Engineer: The site's most distinctive residue is a tryptophan just ahead of the GGEEF motif. The target is a GGDEF domain-containing protein from Photobacterium, possibly just one domain of it: MDYFKNINDTYGHQVGDIVLKEVSERIRHFISKSDIGIRWGGEEFVILLGEEIDINQLKIKLNELLHTISDIKICNIDVTISIGSFLSPNKIILVNAFKSADEALYESKRTGRNKYTVIMNY

The starting design is a 69-residue minibinder: HDVEARQLGPNFYEIRARPSKDALLKKLDSLLEIRKENGFDTEKFTFIYIQLDIPLAEIIRRYQNGEIQ

Predicted complex (target, then binder):
């Protein structure tokens, strides 16, 4: 293994760590006192928004989150996220909310990435 | 059964490794129980699930090969 390959291997791991940390920090600053945020698996995040919100307010927040990540490069890399969300006016069962948000996330990825999809339960 | 969660900031946590969906949901339930004592409505919330569009392993591999500019 030559000297130049070892340097690139080192920088690659550092870049990965920097990207993950920066994305995490931007998401952490996005959430409020009433919210809960969890990073799991390194590349996945969950947010529970604690305040009541309607669909129009949610769309505004999700667009803000997308742009918080995409508008400023990290290590000269264009980083984007995809989002799936579940909104209901009724009591929420956590496992069902996660299932719906997961389906919405899949739709966001399937239709082009760097976007959100919201599933509403009336 | 409950997974260890490390607090990274106010209301923001990290679960190490890739826990099962059930383990993640169990941790979320436990966090919601804690928040209930502080007046948080644990019965109504909006669920947001987020994933990076390019896996970090792919970003690292491309840098290692000189493919990213």
């Amino acid at each position: 293994m030559d000297y130049f390959k070892n340097i690139n291997d080192t920088y690659g791991h550092q870049v990965g760590d920097i990207v993950l940390k920066e994305v995490s920090e931007r998401i952490r600053h996005f959430i409020s006192k009433s919210d809960i945020g969890i990073r799991w698996g390194g590349e996945e995040f969950v947010i529970l928004l604690g305040e009541e919100i309607d669909i129009n307010q949610l769309k505004i927040k999700l667009n803000e989150l997308l742009h918080t990540i995409s508008d400023i490069k990290i290590c000269n890399i264009d980083v984007t996220i995809s989002i799936g969300s579940f909104l209901s006016p009724n009591k929420i069962i956590l496992v069902n909310a996660f299932k719906s948000a997961d389906e919405a996330l899949y739709e966001s990825k399937r239709t082009g990435r760097n976007k959100y999809t919201v599933i509403m339960n009336y | 059964h409950d997974v260890e969660a490390r607090q990274l900031g106010p209301n923001f946590y990290e679960i190490r490794a890739r826990p099962s969906k059930d383990a993640l949901l169990k941790k979320l339930d436990s966090l919601l129980e804690i928040r209930k004592e502080n007046g948080f409505d644990t019965e109504k919330f909006t669920f947001i699930y987020i994933q990076l569009d390019i896996p970090l392993a792919e970003i690292i591999r491309r840098y290692q090969n000189g493919e990213i500019q």

Analyst: Every statement about binding here comes from a prediction, and the structures too are computed, not measured. Mutations are in the binder, and each design is compared with the parent sequence, the best so far.

Engineer: What does K21D/Q51S do?

Analyst: The modelled interface is about as good as before. Binder position 21 touches target F98 with either charge. Serine at strand position 51 loses contact with target E44 but keeps hydrogen bonds to K109 and the S82 backbone, which may be enough. Neither mutation is kept.

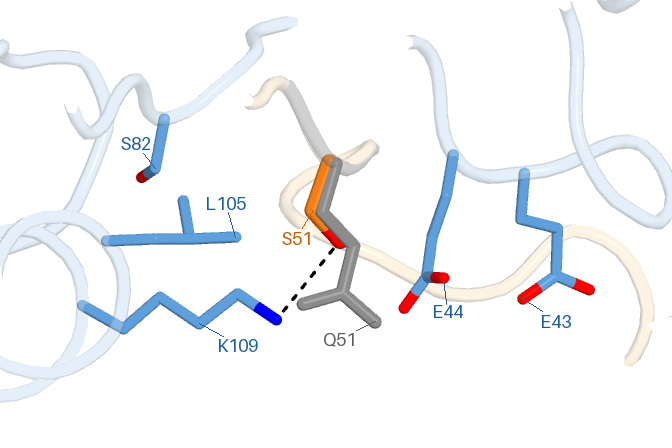
Q51S near target E44, S82 and K109, with the old side chain gray, the new one orange and target residues blue. Dashes in these pictures mark polar contacts in a single prediction; the discussion ignores those that don't recur across predictions.

Engineer: And L31D/R35L, in the first helix?

Analyst: That design is predicted to bind worse and is dropped. Binder L31 rests against target I36 and I38, whereas aspartate finds no lasting partner. Leucine at 35 still touches I36 but lacks arginine's hydrogen bonds to the target backbone at K33 and S34. A charge facing two isoleucines is a plausible cause, though the mutations aren't separated.

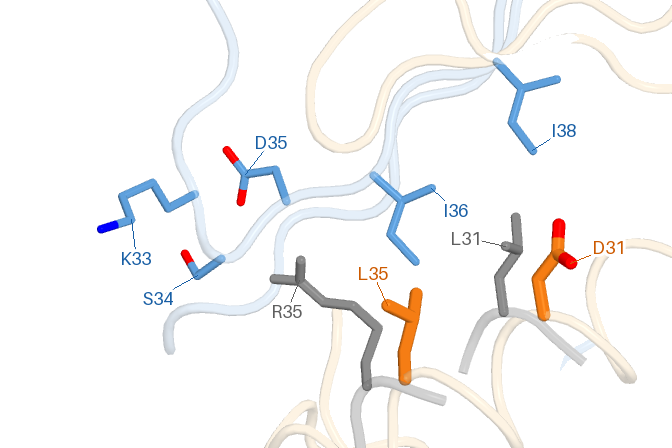
L31D/R35L beside target K33, S34, I36 and I38.

Engineer: How does Y13H/Q64S fare?

Analyst: Predicted binding hardly moves, so the parent sequence stays. Histidine on the binder's second strand gives up tyrosine's contact with target I38 but keeps the backbone hydrogen bonds to G37 and R39. Serine at 64 exchanges contact with target D9 for a hydrogen bond to the N8 backbone.

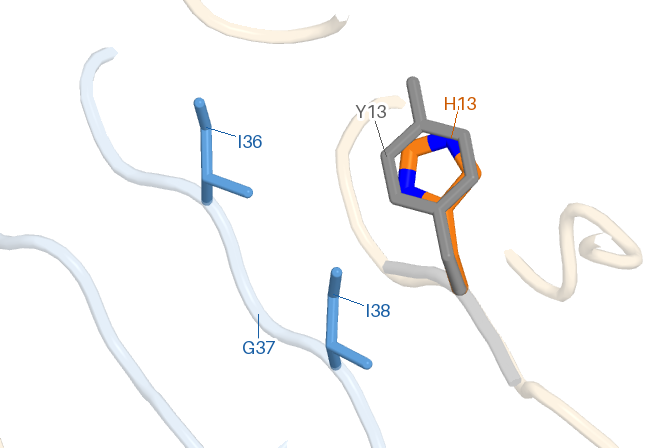
Y13H alongside target I36, G37 and I38.

Engineer: What about L32R/Y49F?

Analyst: The modelled interaction holds level, and neither mutation carries forward. Arginine's long stem preserves leucine's contacts with target I36 and L48 and adds L94. Phenylalanine at 49 loses the hydrogen bond to target E44 yet sits among the same neighbours, including W40, F98 and L105. The ring probably matters more than its hydroxyl.

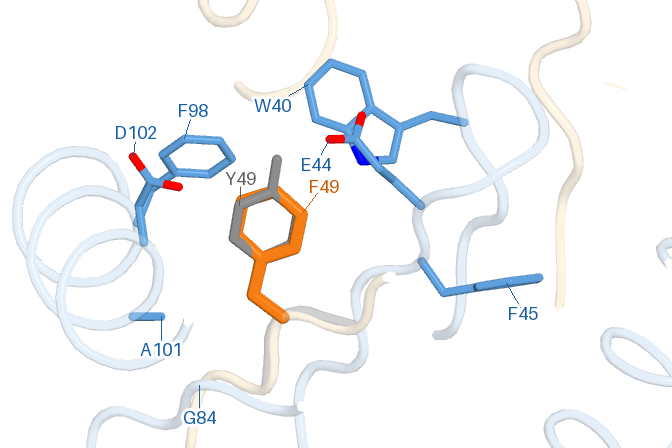
Y49F among target W40, E44, F98 and A101.

Engineer: What happens with F12L/L25Y?

Analyst: It is predicted to bind about as well, leaving the parent sequence in place. Leucine at strand position 12 trades target I27, I31 and F45 for S24 and I38, retaining R28 and G37. Tyrosine at 25 covers target L94, V95 and F98 just as leucine does. Both positions seem to accept another bulky, largely nonpolar group.

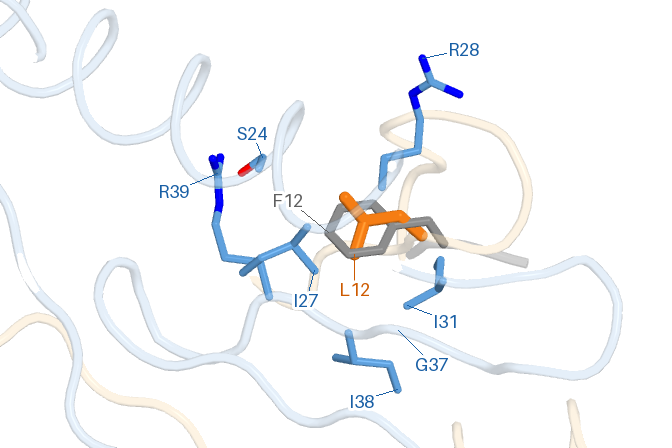
F12L near target S24, I27, R28, I31 and I38.

Engineer: And R35G/E43Y?

Analyst: The modelled interface neither improves nor deteriorates, so these aren't kept. Glycine loses arginine's hydrogen bonds and only grazes target I36, while binder F40 gains contacts with I36, L48 and L49, perhaps compensating. Tyrosine at binder 43 preserves the contact with target K91 and the backbone bond to I92. Arginine looks dispensable, which casts more suspicion on L31D earlier.

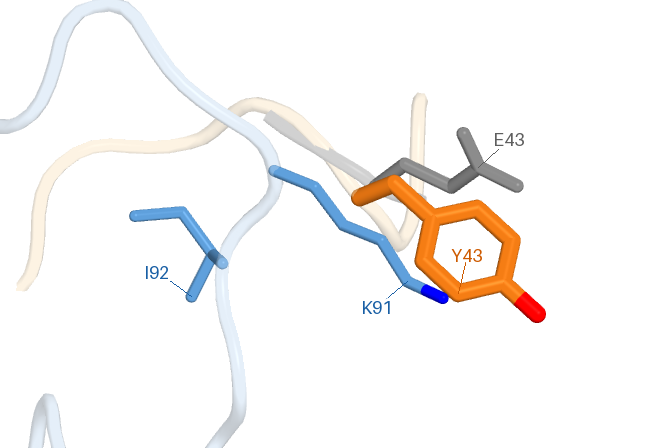
E43Y next to target K91 and I92.

Engineer: Does K21V/F40Y change anything?

Analyst: Predicted binding is essentially unchanged. Valine at 21 adds target W40 to lysine's contact with F98, although binder L24 loses F98. Tyrosine at binder 40 meets target S34 as phenylalanine does. These loop mutations are left behind.

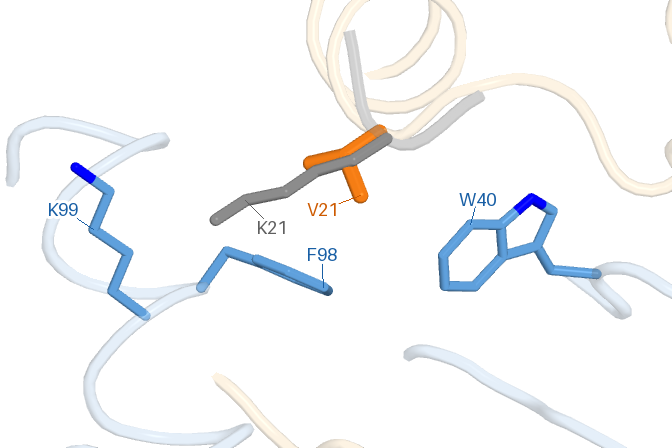
K21V near target W40 and F98.

Engineer: How about N11D/P55K?

Analyst: The modelled interaction stays much the same, and so does the parent sequence. Aspartate cannot donate asparagine's hydrogen bond to the target K33 backbone, but the main-chain pairing with G37 survives. Binder position 55 only brushes target E43 with either residue, so the new lysine gains no salt bridge.

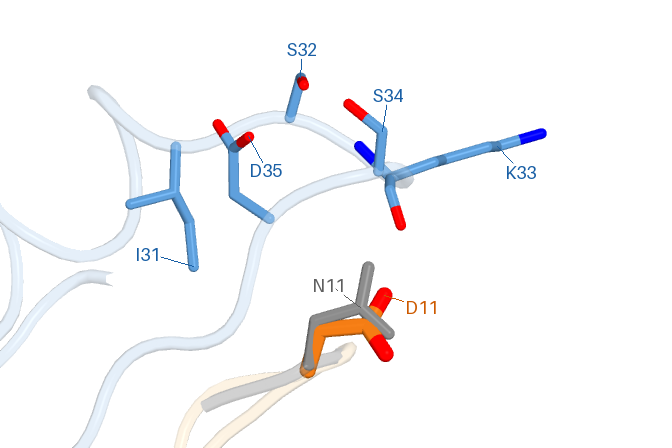
N11D beside target S32, K33, S34 and D35.

Engineer: What comes of F40M/L52K?

Analyst: The modelled interface improves, and this becomes the parent sequence. At the end of the binder's third strand, lysine keeps leucine's backbone bond to target E43, adds a salt bridge to it, and reaches L20 and V79. Methionine at 40 loses phenylalanine's contact with target S34 and has no regular partner. Lysine's charged tip and nonpolar stem suit its surroundings, but the gain belongs to the pair.

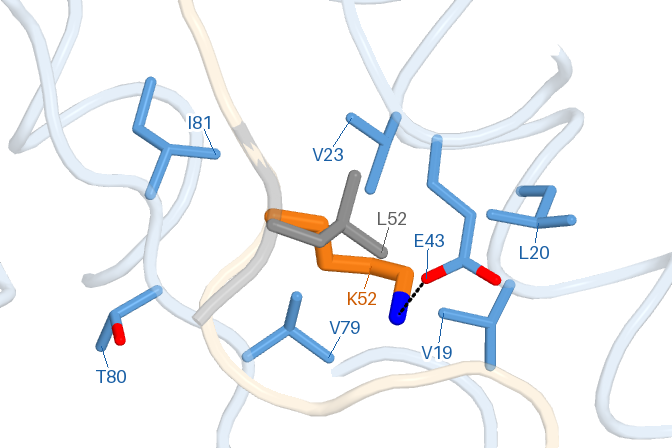
L52K among target L20, E43 and V79.

Engineer: On that background, what does L32K/R35M do?

Analyst: It is predicted to bind better, so both mutations join the parent sequence. Methionine at 35 gives up arginine's hydrogen bonds to the target backbone and extends its contact from I36 to L48 and L94. Position 32 leaves target L48, its lysine only skimming L94. A flexible nonpolar side chain plausibly suits this greasy patch, but the pose also shifts, and neither mutation is isolated.

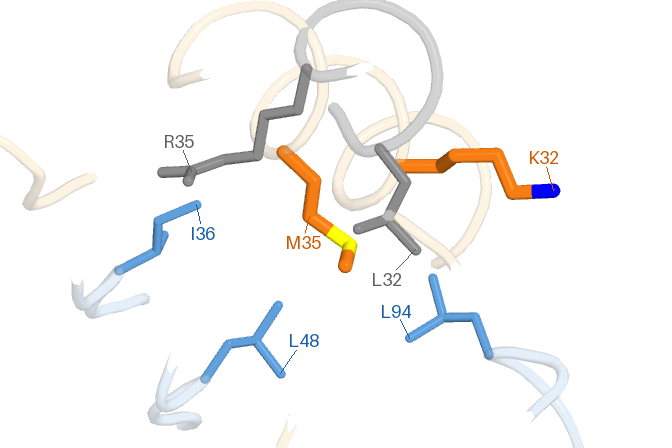
L32K/R35M near target I36, L48 and L94, with the old binder laid onto the new pose.

Engineer: What about E14D/K52G?

Analyst: There is no real change in predicted binding, and neither is adopted. Aspartate at 14 touches target R39 as glutamate does. Glycine at 52 loses the salt bridge to target E43 and the contacts with V19, L20 and V79, keeping just the backbone bond. So lysine's side chain appears unnecessary here, and its contacts are a doubtful explanation for the earlier gain.

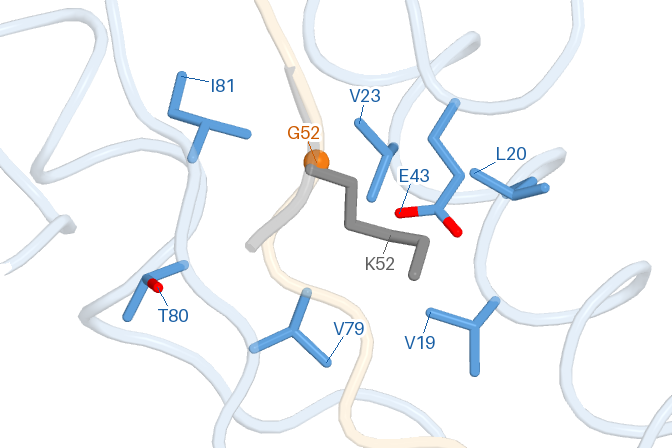
K52G near target V19, L20, E43 and V79.

Engineer: And I15A/K52N?

Analyst: The modelled interaction gets much weaker, and the parent sequence stands. Binder I15 lies against target I38 and W40; alanine loses I38, as does neighbouring binder Y13. Asparagine at 52 keeps only the backbone bond to target E43. Since glycine tolerates that same loss, I15A is the likelier cause, though asparagine could carry its own penalty.

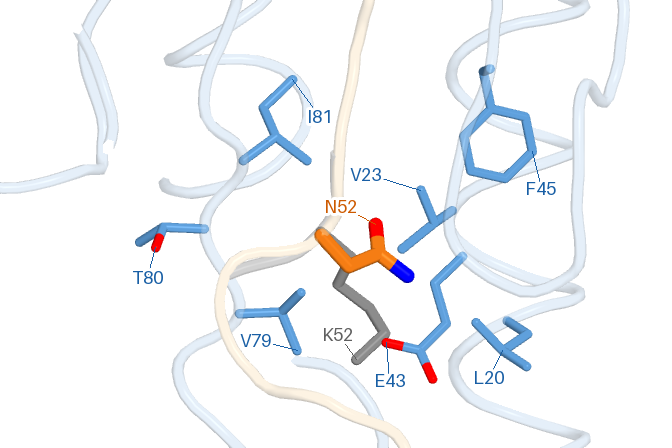
K52N near target L20, E43 and V79.

Engineer: How does Y13W/M35Y turn out?

Analyst: The design is predicted to bind far worse and is set aside. Tryptophan keeps the backbone bonds to target G37 and R39 but loses tyrosine's contacts with I36 and I38. Tyrosine at 35 retains only target I36, losing L48 and L94, and binder K27 lets go of target W40. The larger rings may fit this patch poorly, but their shares of the loss are unknown.

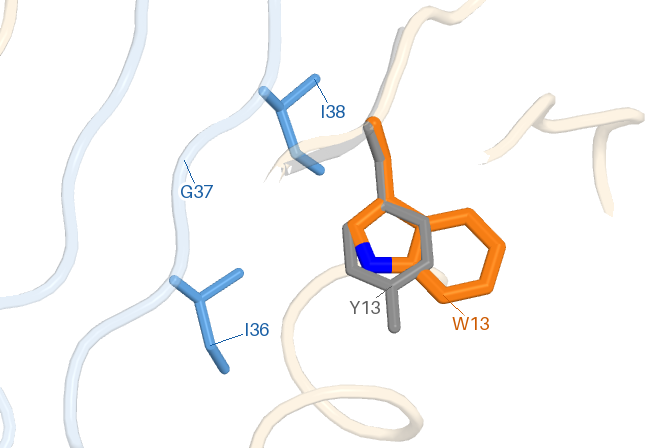
Y13W alongside target I36, G37 and I38.

Engineer: What is the outcome for F12H/I15V?

Analyst: The modelled interface deteriorates, so neither is kept. Histidine at 12 holds target R28 and G37 but loses S24. Valine at 15 keeps isoleucine's partners, target I38, W40 and R39. The contacts explain little; a more polar ring or a slightly smaller side chain could each reduce nonpolar burial.

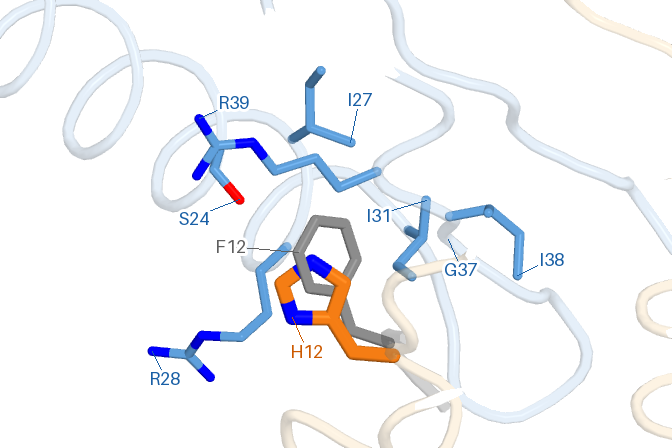
F12H near target S24, R28 and G37.

Engineer: And E43L/D53Y?

Analyst: Predicted binding is far worse, and the parent sequence is retained. Binder D53, in the loop after the third strand, forms a salt bridge with target R113 and hydrogen bonds with T80, S82 and the backbone of I81 and N114. Tyrosine keeps only backbone-mediated bonds to T80 and contact with R113. Leucine at binder 43 still touches target K91 but loses the backbone bond to I92. Because E43Y is tolerated in an earlier design, the broken aspartate network is the stronger suspect.

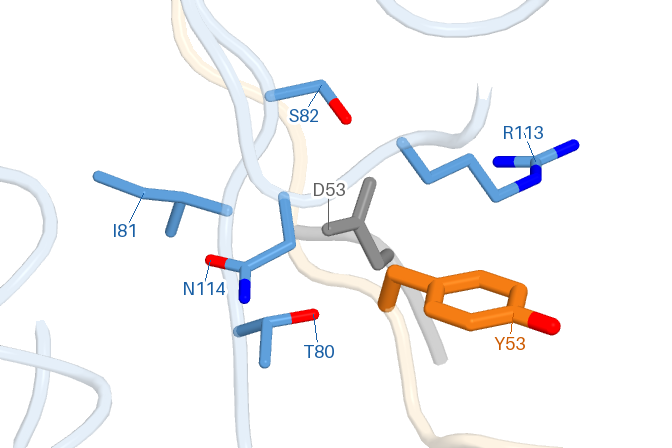
D53Y among target T80, S82, R113 and N114.

Engineer: What does M40V/E43Q do?

Analyst: It is predicted to bind much like the parent sequence, which stays. By now binder M40 touches target D35, I36, L48 and G50; the shorter valine keeps I36 and G50. Glutamine at 43 preserves the contact with target K91 and the backbone bond to I92, suggesting that the negative charge is unneeded.

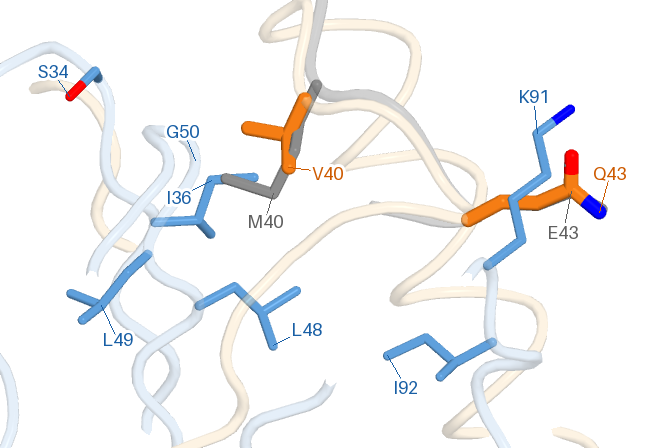
M40V/E43Q near target I36, L48, G50, K91 and I92.

Engineer: And N11H/F45Y?

Analyst: The modelled interaction is no stronger or weaker, so neither is adopted. Histidine at 11 bonds to the target backbone at K33 instead of S32 and D35. Tyrosine at binder 45 keeps the ring's contacts with target L48, I92, L94 and A97, and its extra hydrogen bond to the L94 backbone brings no evident benefit.

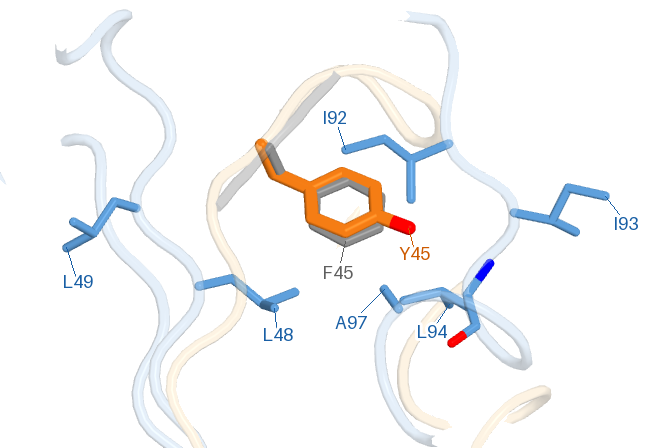
F45Y among target L48, I92, L94 and A97.

Engineer: Which design comes out best overall?

Analyst: The one carrying L32K/R35M/F40M/L52K. It has a confidently modelled interface and is predicted to bind far better than the start: HDVEARQLGPNFYEIRARPSKDALLKKLDSLKEIMKENGMDTEKFTFIYIQKDIPLAEIIRRYQNGEIQ

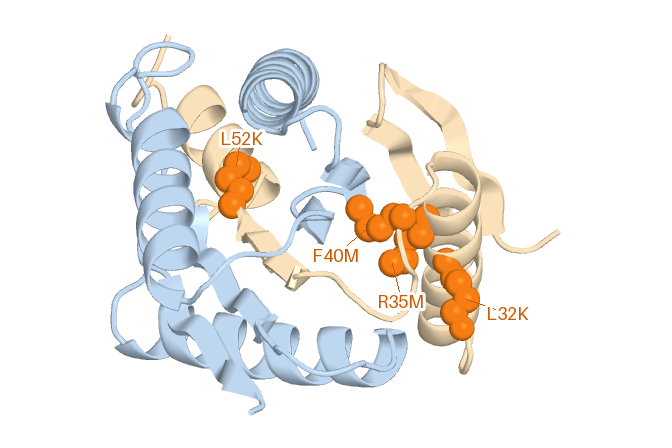
The final complex, with the target pale blue, the binder pale orange and side chains that differ from the start as orange spheres.

Engineer: So what does this target want from a binder?

Analyst: The predictions favor backbone pairing with the target's strands, backed by nonpolar packing. Binder residues 11 to 15 pair with target G37 and R39, while 46 to 53 run between the target strands containing F45 and S82. Along that stretch, binder F47 and Y49 supply rings against target F98 and A101, and I48 and I50 meet target I47. Of those four only 49 is varied, and it accepts phenylalanine.

For the target patch of I36, I38, W40, L48 and L94, the predictions favor isoleucine at binder 15, leucine at 31, methionine at 35 and tyrosine at 13. They also favor phenylalanine or leucine at 12, and aspartate at 53 facing target T80, S82 and R113. Binder positions 11, 21, 40 and 52 look more forgiving.

The changes to avoid are shrinking 15, putting a charge at 31, enlarging the side chains at 13 and 35 together, and replacing the aspartate at 53 with a bulky ring. Each warning is an inference from paired mutations.